How does a protein grip a surface where acidic side chains, exposed backbone and greasy residues sit side by side? Polar groups must give up water to meet a partner, while hydrocarbon needs a matching shape. That is the problem posed by a patch of strands and loops on a bacterial phosphoesterase, the target for this ranked series of nanobody variants.

The target sequence: MKIGVISDTHGHVPEEALAALAGVEHILHAGDVGPMAVIQKLECIAPVTAVRGNTDHGIDLPETAVFERGEIKFLLHHIVDYPKPTGSAAEAIKEYQPDVVVFGHTHMPCDEDSDGLRWLNPGSAAQPRGLHPASIMLIEVGESLGTQLVVLDRELPA

The starting nanobody: QLQLVESGGGLVQPGGSLRLSCAASGFPFSLYDMAWVRQPHGKGLEYIATIRYRGKRTWYSDSVKGRFTISRDNAKNTLYLQMNSLKPEDTAMYYCARLRFSFGEFELQYKGQGTQVTVSS

Predicted complex (target, then binder):
């Protein structure tokens, strides 16, 4: 099973991101979505599980979401303060006991282990920070659990 | 503080059996493919067995196939190697290893300190 992971779109999903998500079976959006039109655009590719971020005002999305596939529990929460989660993120991790935490907010990619958890951040698809390019992440849940960061700063039409 | 701690090595006669254990901590063990690798004295690392993260698929090198069995207990964060019909050429340092899978490719990321297995009369 292929899963697309995208975050911090802030109202814009680049065409290169849509192309990289082609053929995934589910999409996780880790927050700071912008208008619901972003979700609707992603839903043309696959079903979307999304959480709200700190800039998502008036949007009907939960603060925390759980997605399970292949006996792997993914917890989505926008602000987690990796590697030392606090507040509602820490409470959600304790309550749901996930295998993988998928987060955003920093606009910087992450694929690391801490405290018995795997921590994934796809970076920002639209607004990368510092020297990090725009990116998304692909996850494969099969006989192995694979991840791949997909860089979007290629010379492609908008 | 990722740790892989092997145990169960020792001296055994040819034809004997040993069971190696690897206690894993500091990472989500149930999300990673694992391997046993060995290093005979003065030689390179040899992959001898792998097991996928769910424990449903395994691979064995021809040198151990039919004699060794890899297994894992994800509830206990433990990897095992059952070694039967041991031969002098099985003498080596045995390491537990964590693999990373990136779309069609495996990479050895970490190995432990190892446990010595010596097969001798």
């Amino acid at each position: 099973m292929k899963i697309g992971v995208i975050s911090d779109t802030h109202g814009h999903v680049p065409e290169e991101a849509l192309a990289a998500l082609a053929g995934v079976e589910h999409i996780l959006h880790a927050g700071d979505v912008g208008p619901m039109a972003v979700i609707q655009k992603l839903e043309c590719i696959a079903p979307v599980t999304a959480v709200r971020g700190n800039t998502d005002h008036g949007i009907d999305l939960p603060e925390t979401a759980v997605f399970e596939r292949g006996e792997i529990k993914f917890l989505l929460h926008h602000i987690v303060d990796y590697p030392k989660p606090t507040g509602s993120a820490a409470e959600a991790i304790k309550e749901y006991q996930p295998d993988v935490v998928v987060f955003g907010h920093t606009h910087m990619p992450c694929d690391e282990d801490s405290d018995g958890l795997r921590w994934l951040n796809p970076g920002s698809a639209a607004q990368p920070r510092g020297l990090h390019p725009a990116s998304i992440m692909l996850i494969e849940v099969g006989e192995s659990l694979g991840t791949q960061l997909v860089v979007l700063d290629r010379e492609l039409p908008a | 503080q990722l740790q892989l701690v092997e145990s169960g090595g020792g001296l055994v006669q040819p034809g004997g059996s040993l069971r190696l254990s690897c206690a894993a901590s500091g990472f989500p063990f149930s999300l990673y493919d694992m391997a046993w690798v060995r290093q005979p004295h003065g030689k390179g690392l040899e992959y001898i067995a792998t097991i996928r993260y769910r424990g449903k698929r395994t691979w064995y090198s021809d040198s151990v196939k039919g004699r060794f069995t890899i297994s894992r207990d994800n509830a206990k964060n433990t990897l095992y190697l059952q070694m039967n019909s041991l031969k002098p050429e099985d003498t080596a340092m045995y390491y537990c290893a964590r693999l990373r899978f990136s779309f069609g490719e495996f990479e050895l990321q970490y190995k432990g300190q190892g446990t010595q297995v010596t097969v001798s009369s």

Nothing here is measured; every structure and outcome is computed. Residues are numbered sequentially along each chain, not by an antibody scheme. Each variant is compared with the template, meaning the best design so far.

R52T, in the nanobody's second binding loop (CDR2), gives a better predicted binder. The arginine lies against target E143 and hydrogen-bonds to target S144. Threonine keeps only the E143 contact, while binder F101 gains one with target G146. A smaller residue may let the surfaces settle together more easily. R52T enters the template.

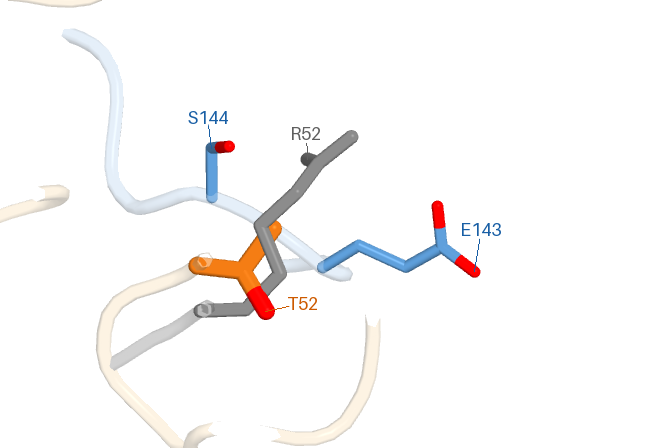
R52T beside target E143 and S144, with the old side chain in gray, the new one in orange and target residues in blue. Only one of the repeated predictions is pictured each time, with dashes for its possible hydrogen bonds; the description keeps to bonds found in a majority of the models.

P28R, in CDR1, is predicted to boost binding. Proline rests on target D113, G116 and L117. Arginine stays against G116, hydrogen-bonds to the target backbone at P98 and G116, and forms a salt bridge with target D99. Its long, positive side chain seems well suited to an acid flanked by backbone carbonyls. The mutation is kept.

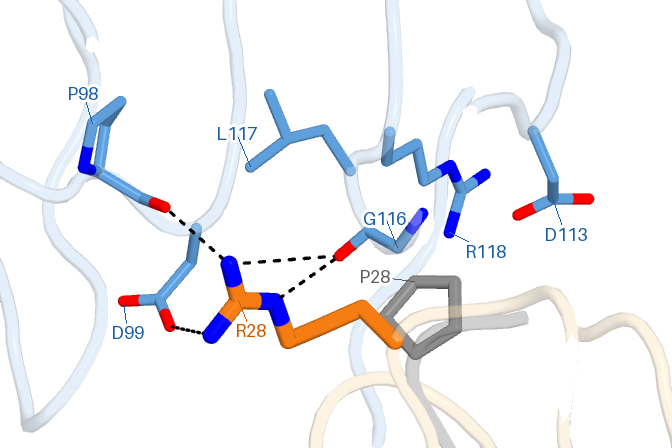
P28R among target P98, D99, D113, G116 and L117.

With R54T, in CDR2, the nanobody is expected to be a weaker binder. Arginine only grazes target G70, E71 and G142, and threonine makes no lasting contact, although binder R28 gains contact with target D99. Losing reach and positive charge near E71 may be the cost. The template keeps R54.

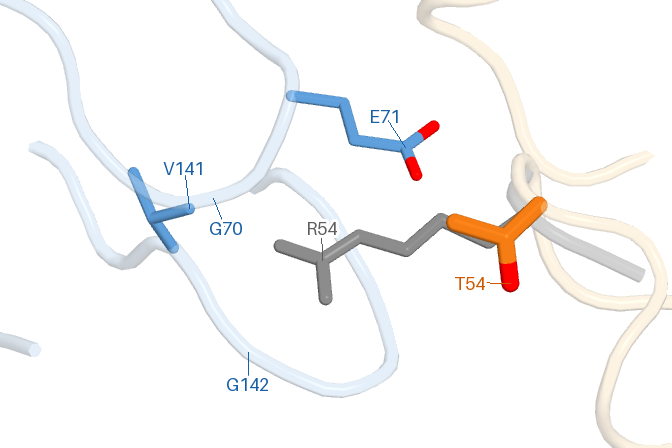
R54T with target G70, E71 and G142.

R54Y, at the same position, makes a poorer predicted binder. In place of arginine's glancing contacts, tyrosine lies against target G70 and E71 and hydrogen-bonds to their backbone, and binder F103 picks up target I139. These added contacts do not explain the decline. Both replacements remove a positive charge, which may matter on this acidic surface. R54 stays.

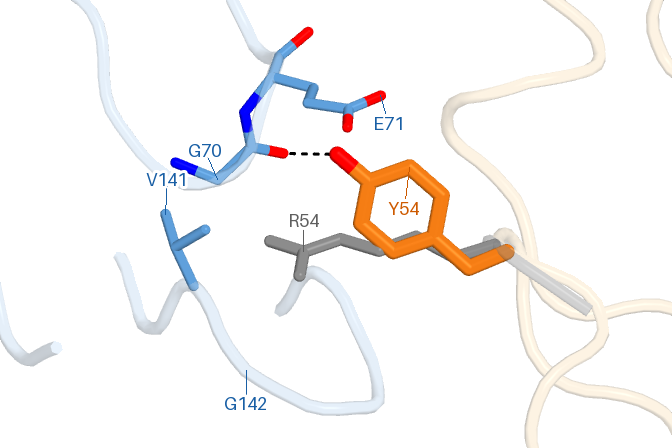
R54Y with target G70, E71 and G142.

T52G leaves predicted binding about where it was. Threonine sits against target E143, which glycine hardly reaches. That contact appears dispensable, suggesting that the earlier gain here came mostly from removing arginine. The template retains T52.

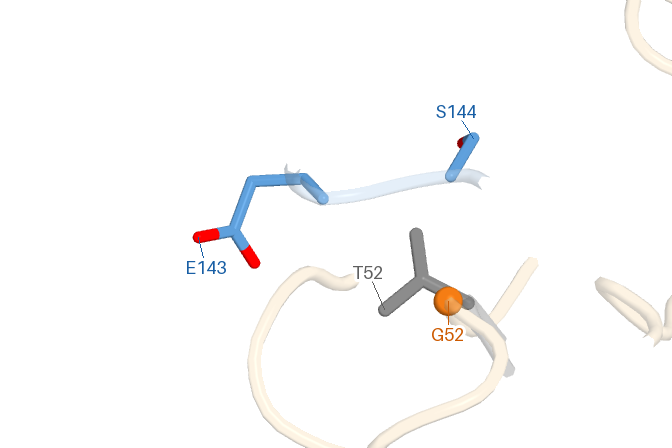
T52G next to target E143 and S144.

L31W, in CDR1, makes the nanobody far less likely to bind, by the model. Leucine nestles among target I72, D99, R118 and L145, whereas the tryptophan variant cannot be placed reliably on the target. The likely reading is that this partly greasy niche has no room for a double ring. Leucine remains.

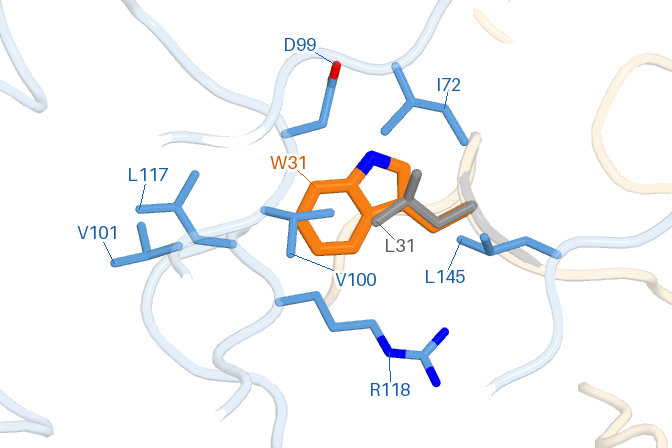
L31W laid onto the template's pose, among target I72, D99, R118 and L145.

Y53D, in CDR2, is predicted to diminish binding sharply. Tyrosine spreads across target I72, E143, S144 and L145 and hydrogen-bonds to the backbone of target G142. With aspartate, no dependable binding arrangement emerges. The mutation probably hurts both by stripping away a broad nonpolar face and by bringing a negative charge near E143. It is dropped.

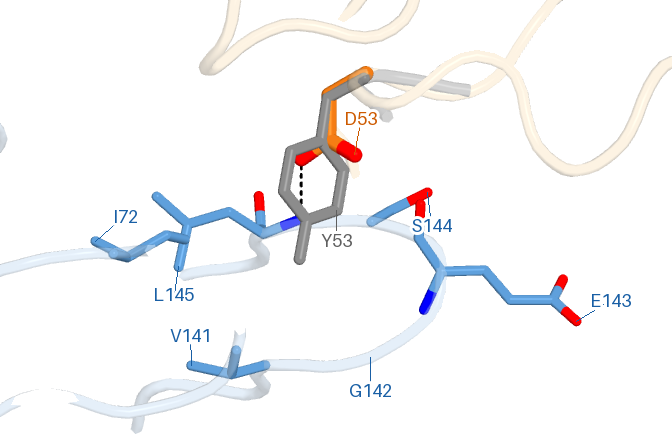
Y53D with target I72 and the stretch from V141 to L145.

The S30K variant, altered in CDR1, is expected to be a stronger binder. Serine has no stable partner on the target. Lysine reaches far enough to hydrogen-bond to the backbone of target E71 and to lie along target D99, forming a salt bridge. Binder R28 also gains contact with D99, so the benefit plausibly comes from surrounding that acid with positive groups. K30 joins the template.

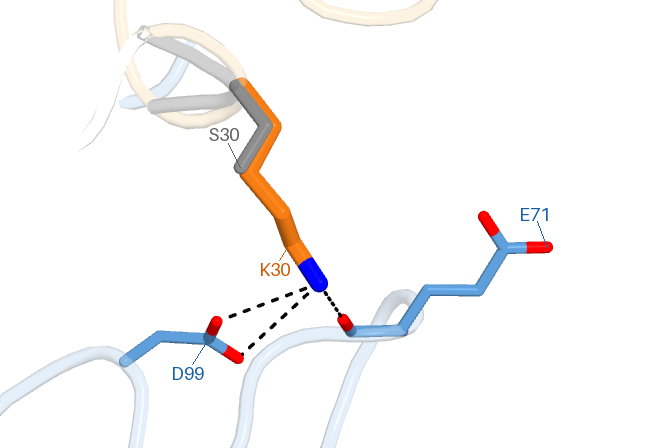
S30K with target E71 and D99.

R28Y yields a much poorer predicted binder. Tyrosine touches target D99, G116 and L117, hydrogen-bonds to D99 and makes a backbone hydrogen bond with target D113. However, arginine's salt bridge and its bond to target P98 are gone. Nearby, binder K30 loses its bond to target E71, and both K30 and binder L31 lose close packing against D99. A neutral ring apparently cannot sustain this network, and R28 is retained.

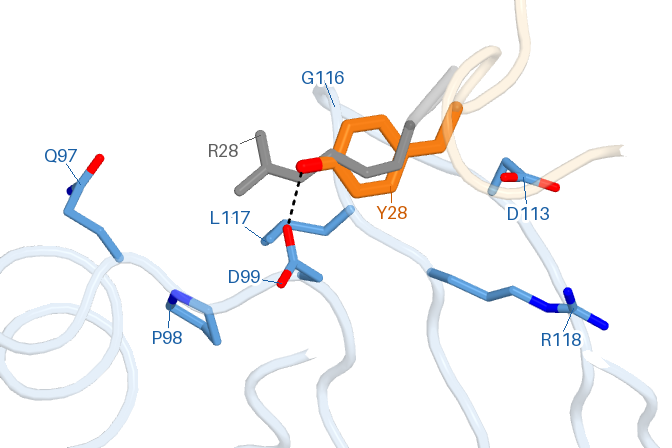
R28Y among target P98, D99, D113, G116 and L117.

Y53F makes little difference to predicted binding. Phenylalanine covers the same target residues, I72, E143, S144 and L145, without the hydrogen bond to G142. Elsewhere, binder R54 gains a bond to the backbone of target G70, and binder F101 loses touch with target G146. Set beside Y53D, this suggests that the ring matters much more than its hydroxyl. The template keeps tyrosine.

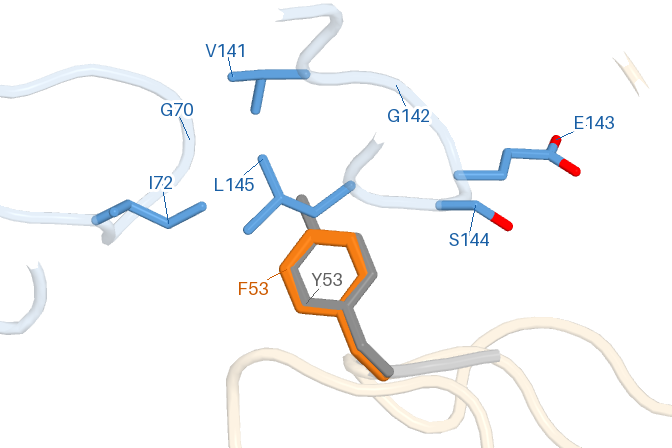
Y53F with target I72, G142, E143, S144 and L145.

With F106H, in CDR3, the nanobody is more likely to bind, by the model. Both side chains merely brush target S144, so the contacts offer no explanation. Histidine is more polar and may be more comfortable at the edge of the interface, but that is a guess. H106 is carried forward.

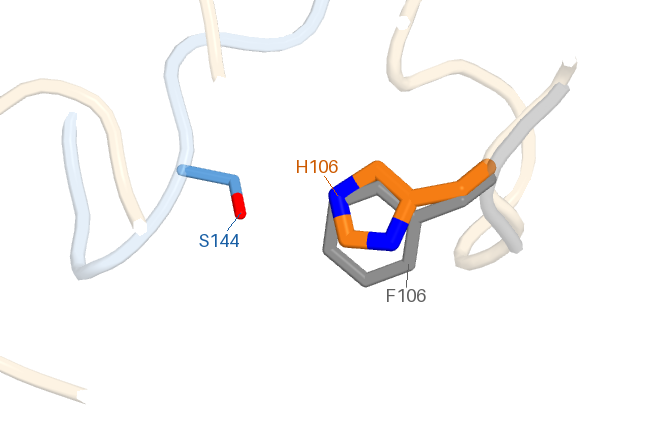
F106H near target S144.

L31F is expected to produce a far weaker binder. Leucine's fit against target I72, D99, R118 and L145 gives way to a complex with no trustworthy geometry. Since phenylalanine, like tryptophan, is hydrophobic, greasiness alone seems insufficient here, and size and shape probably decide. L31 stays in place.

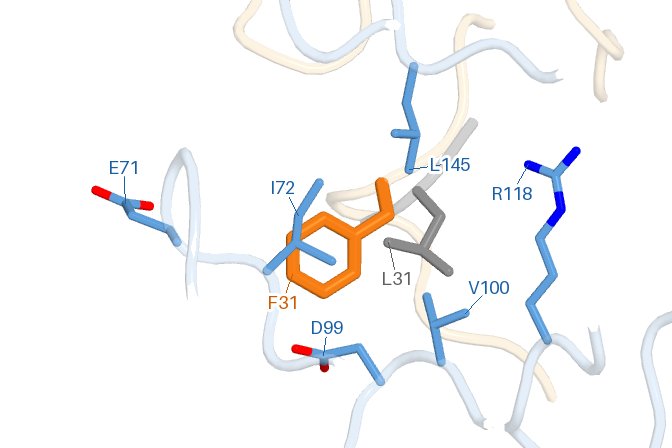
L31F among target I72, D99, R118 and L145.

F101Y, in CDR3, gives a predicted binder on a par with the template. Phenylalanine lies along target S144, L145 and G146, and tyrosine keeps S144 and L145. The extra hydroxyl seems tolerated but finds no hydrogen-bonding partner on the target. F101 is kept.

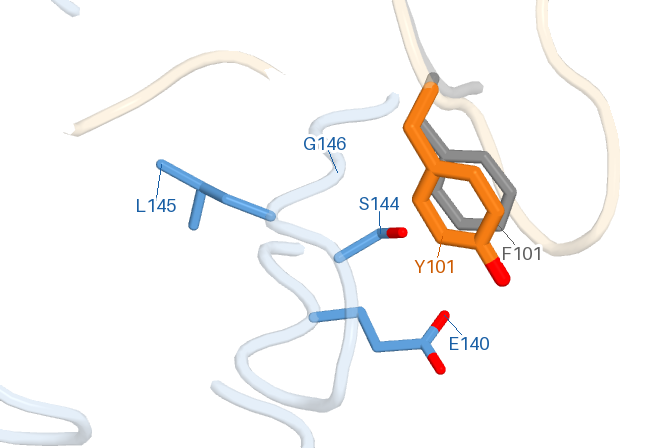
F101Y alongside target S144, L145 and G146.

R57S, just past CDR2, is predicted to leave binding essentially unchanged. Arginine leans on target E143 and forms a salt bridge with it, while serine scarcely makes contact. A salt bridge can cost about as much in lost hydration as it returns in attraction, which may be the case here. The template holds on to R57.

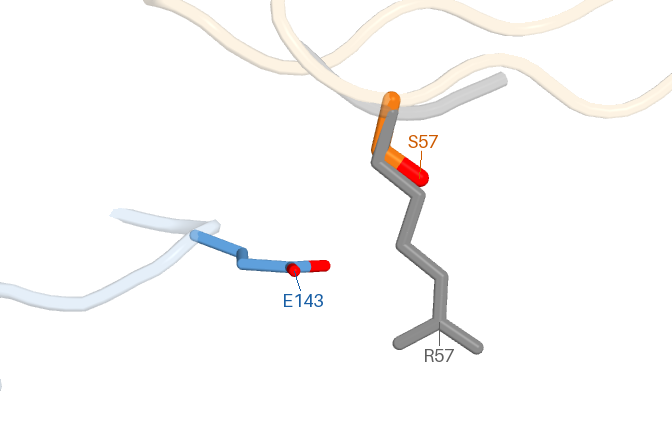
R57S beside target E143.

D33T, at the end of CDR1, is predicted to diminish binding greatly. Aspartate both presses against target S144 and hydrogen-bonds to it. Threonine keeps only the bond, and binder S102 loses its bond to the backbone of target T147. New contacts from binder Y53, R54 and H106 to target G70, E71 and S144, respectively, do not compensate. The carboxylate may hold S144 in a way that aligns the surrounding loops. D33 remains.

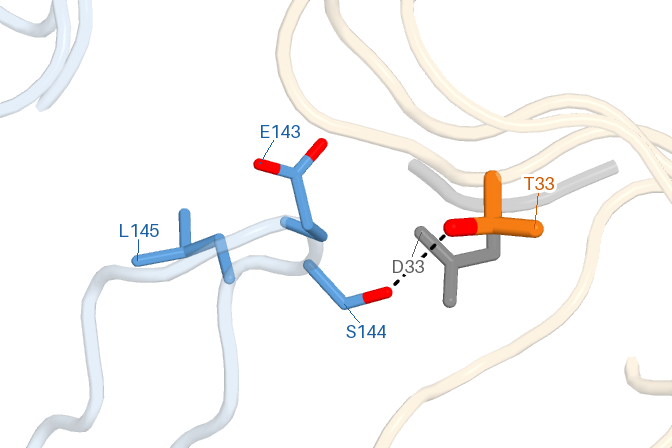
D33T with target E143, S144 and L145.

The best design of the series carries P28R, S30K, R52T and F106H. It is a far better predicted binder than the start, though its modelled interface is only moderately confident.

Its sequence: QLQLVESGGGLVQPGGSLRLSCAASGFRFKLYDMAWVRQPHGKGLEYIATITYRGKRTWYSDSVKGRFTISRDNAKNTLYLQMNSLKPEDTAMYYCARLRFSFGEHELQYKGQGTQVTVSS

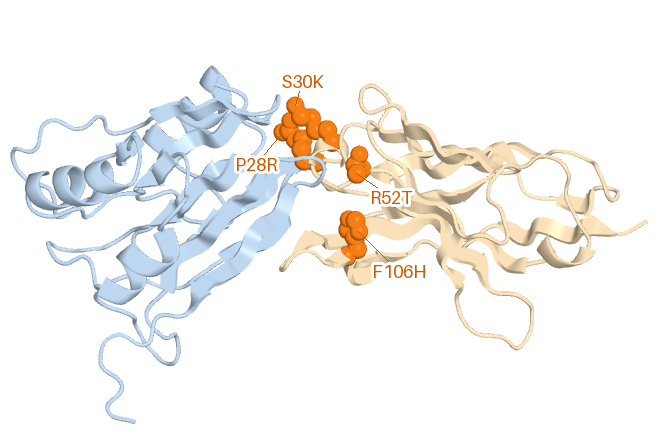
The whole final complex, with the target in pale blue, the nanobody in pale orange and side chains that differ from the start as orange spheres.

For this target, the predictions favor long, positive side chains at binder positions 28 and 30, where they pair with target D99 and bond to nearby backbone. Against target I72 and L145, they favor leucine at binder position 31 and an aromatic ring, tyrosine or phenylalanine, at 53. Aspartate at 33 is preferred opposite target S144, as are a small residue at 52, arginine at 54 and, for unclear reasons, histidine at 106. The salt bridge at 57 looks optional, and 101 accepts either phenylalanine or tyrosine.

The changes the predictions most disfavor are aromatic bulk at 31, aspartate in place of the ring at 53, tyrosine at 28 and threonine at 33.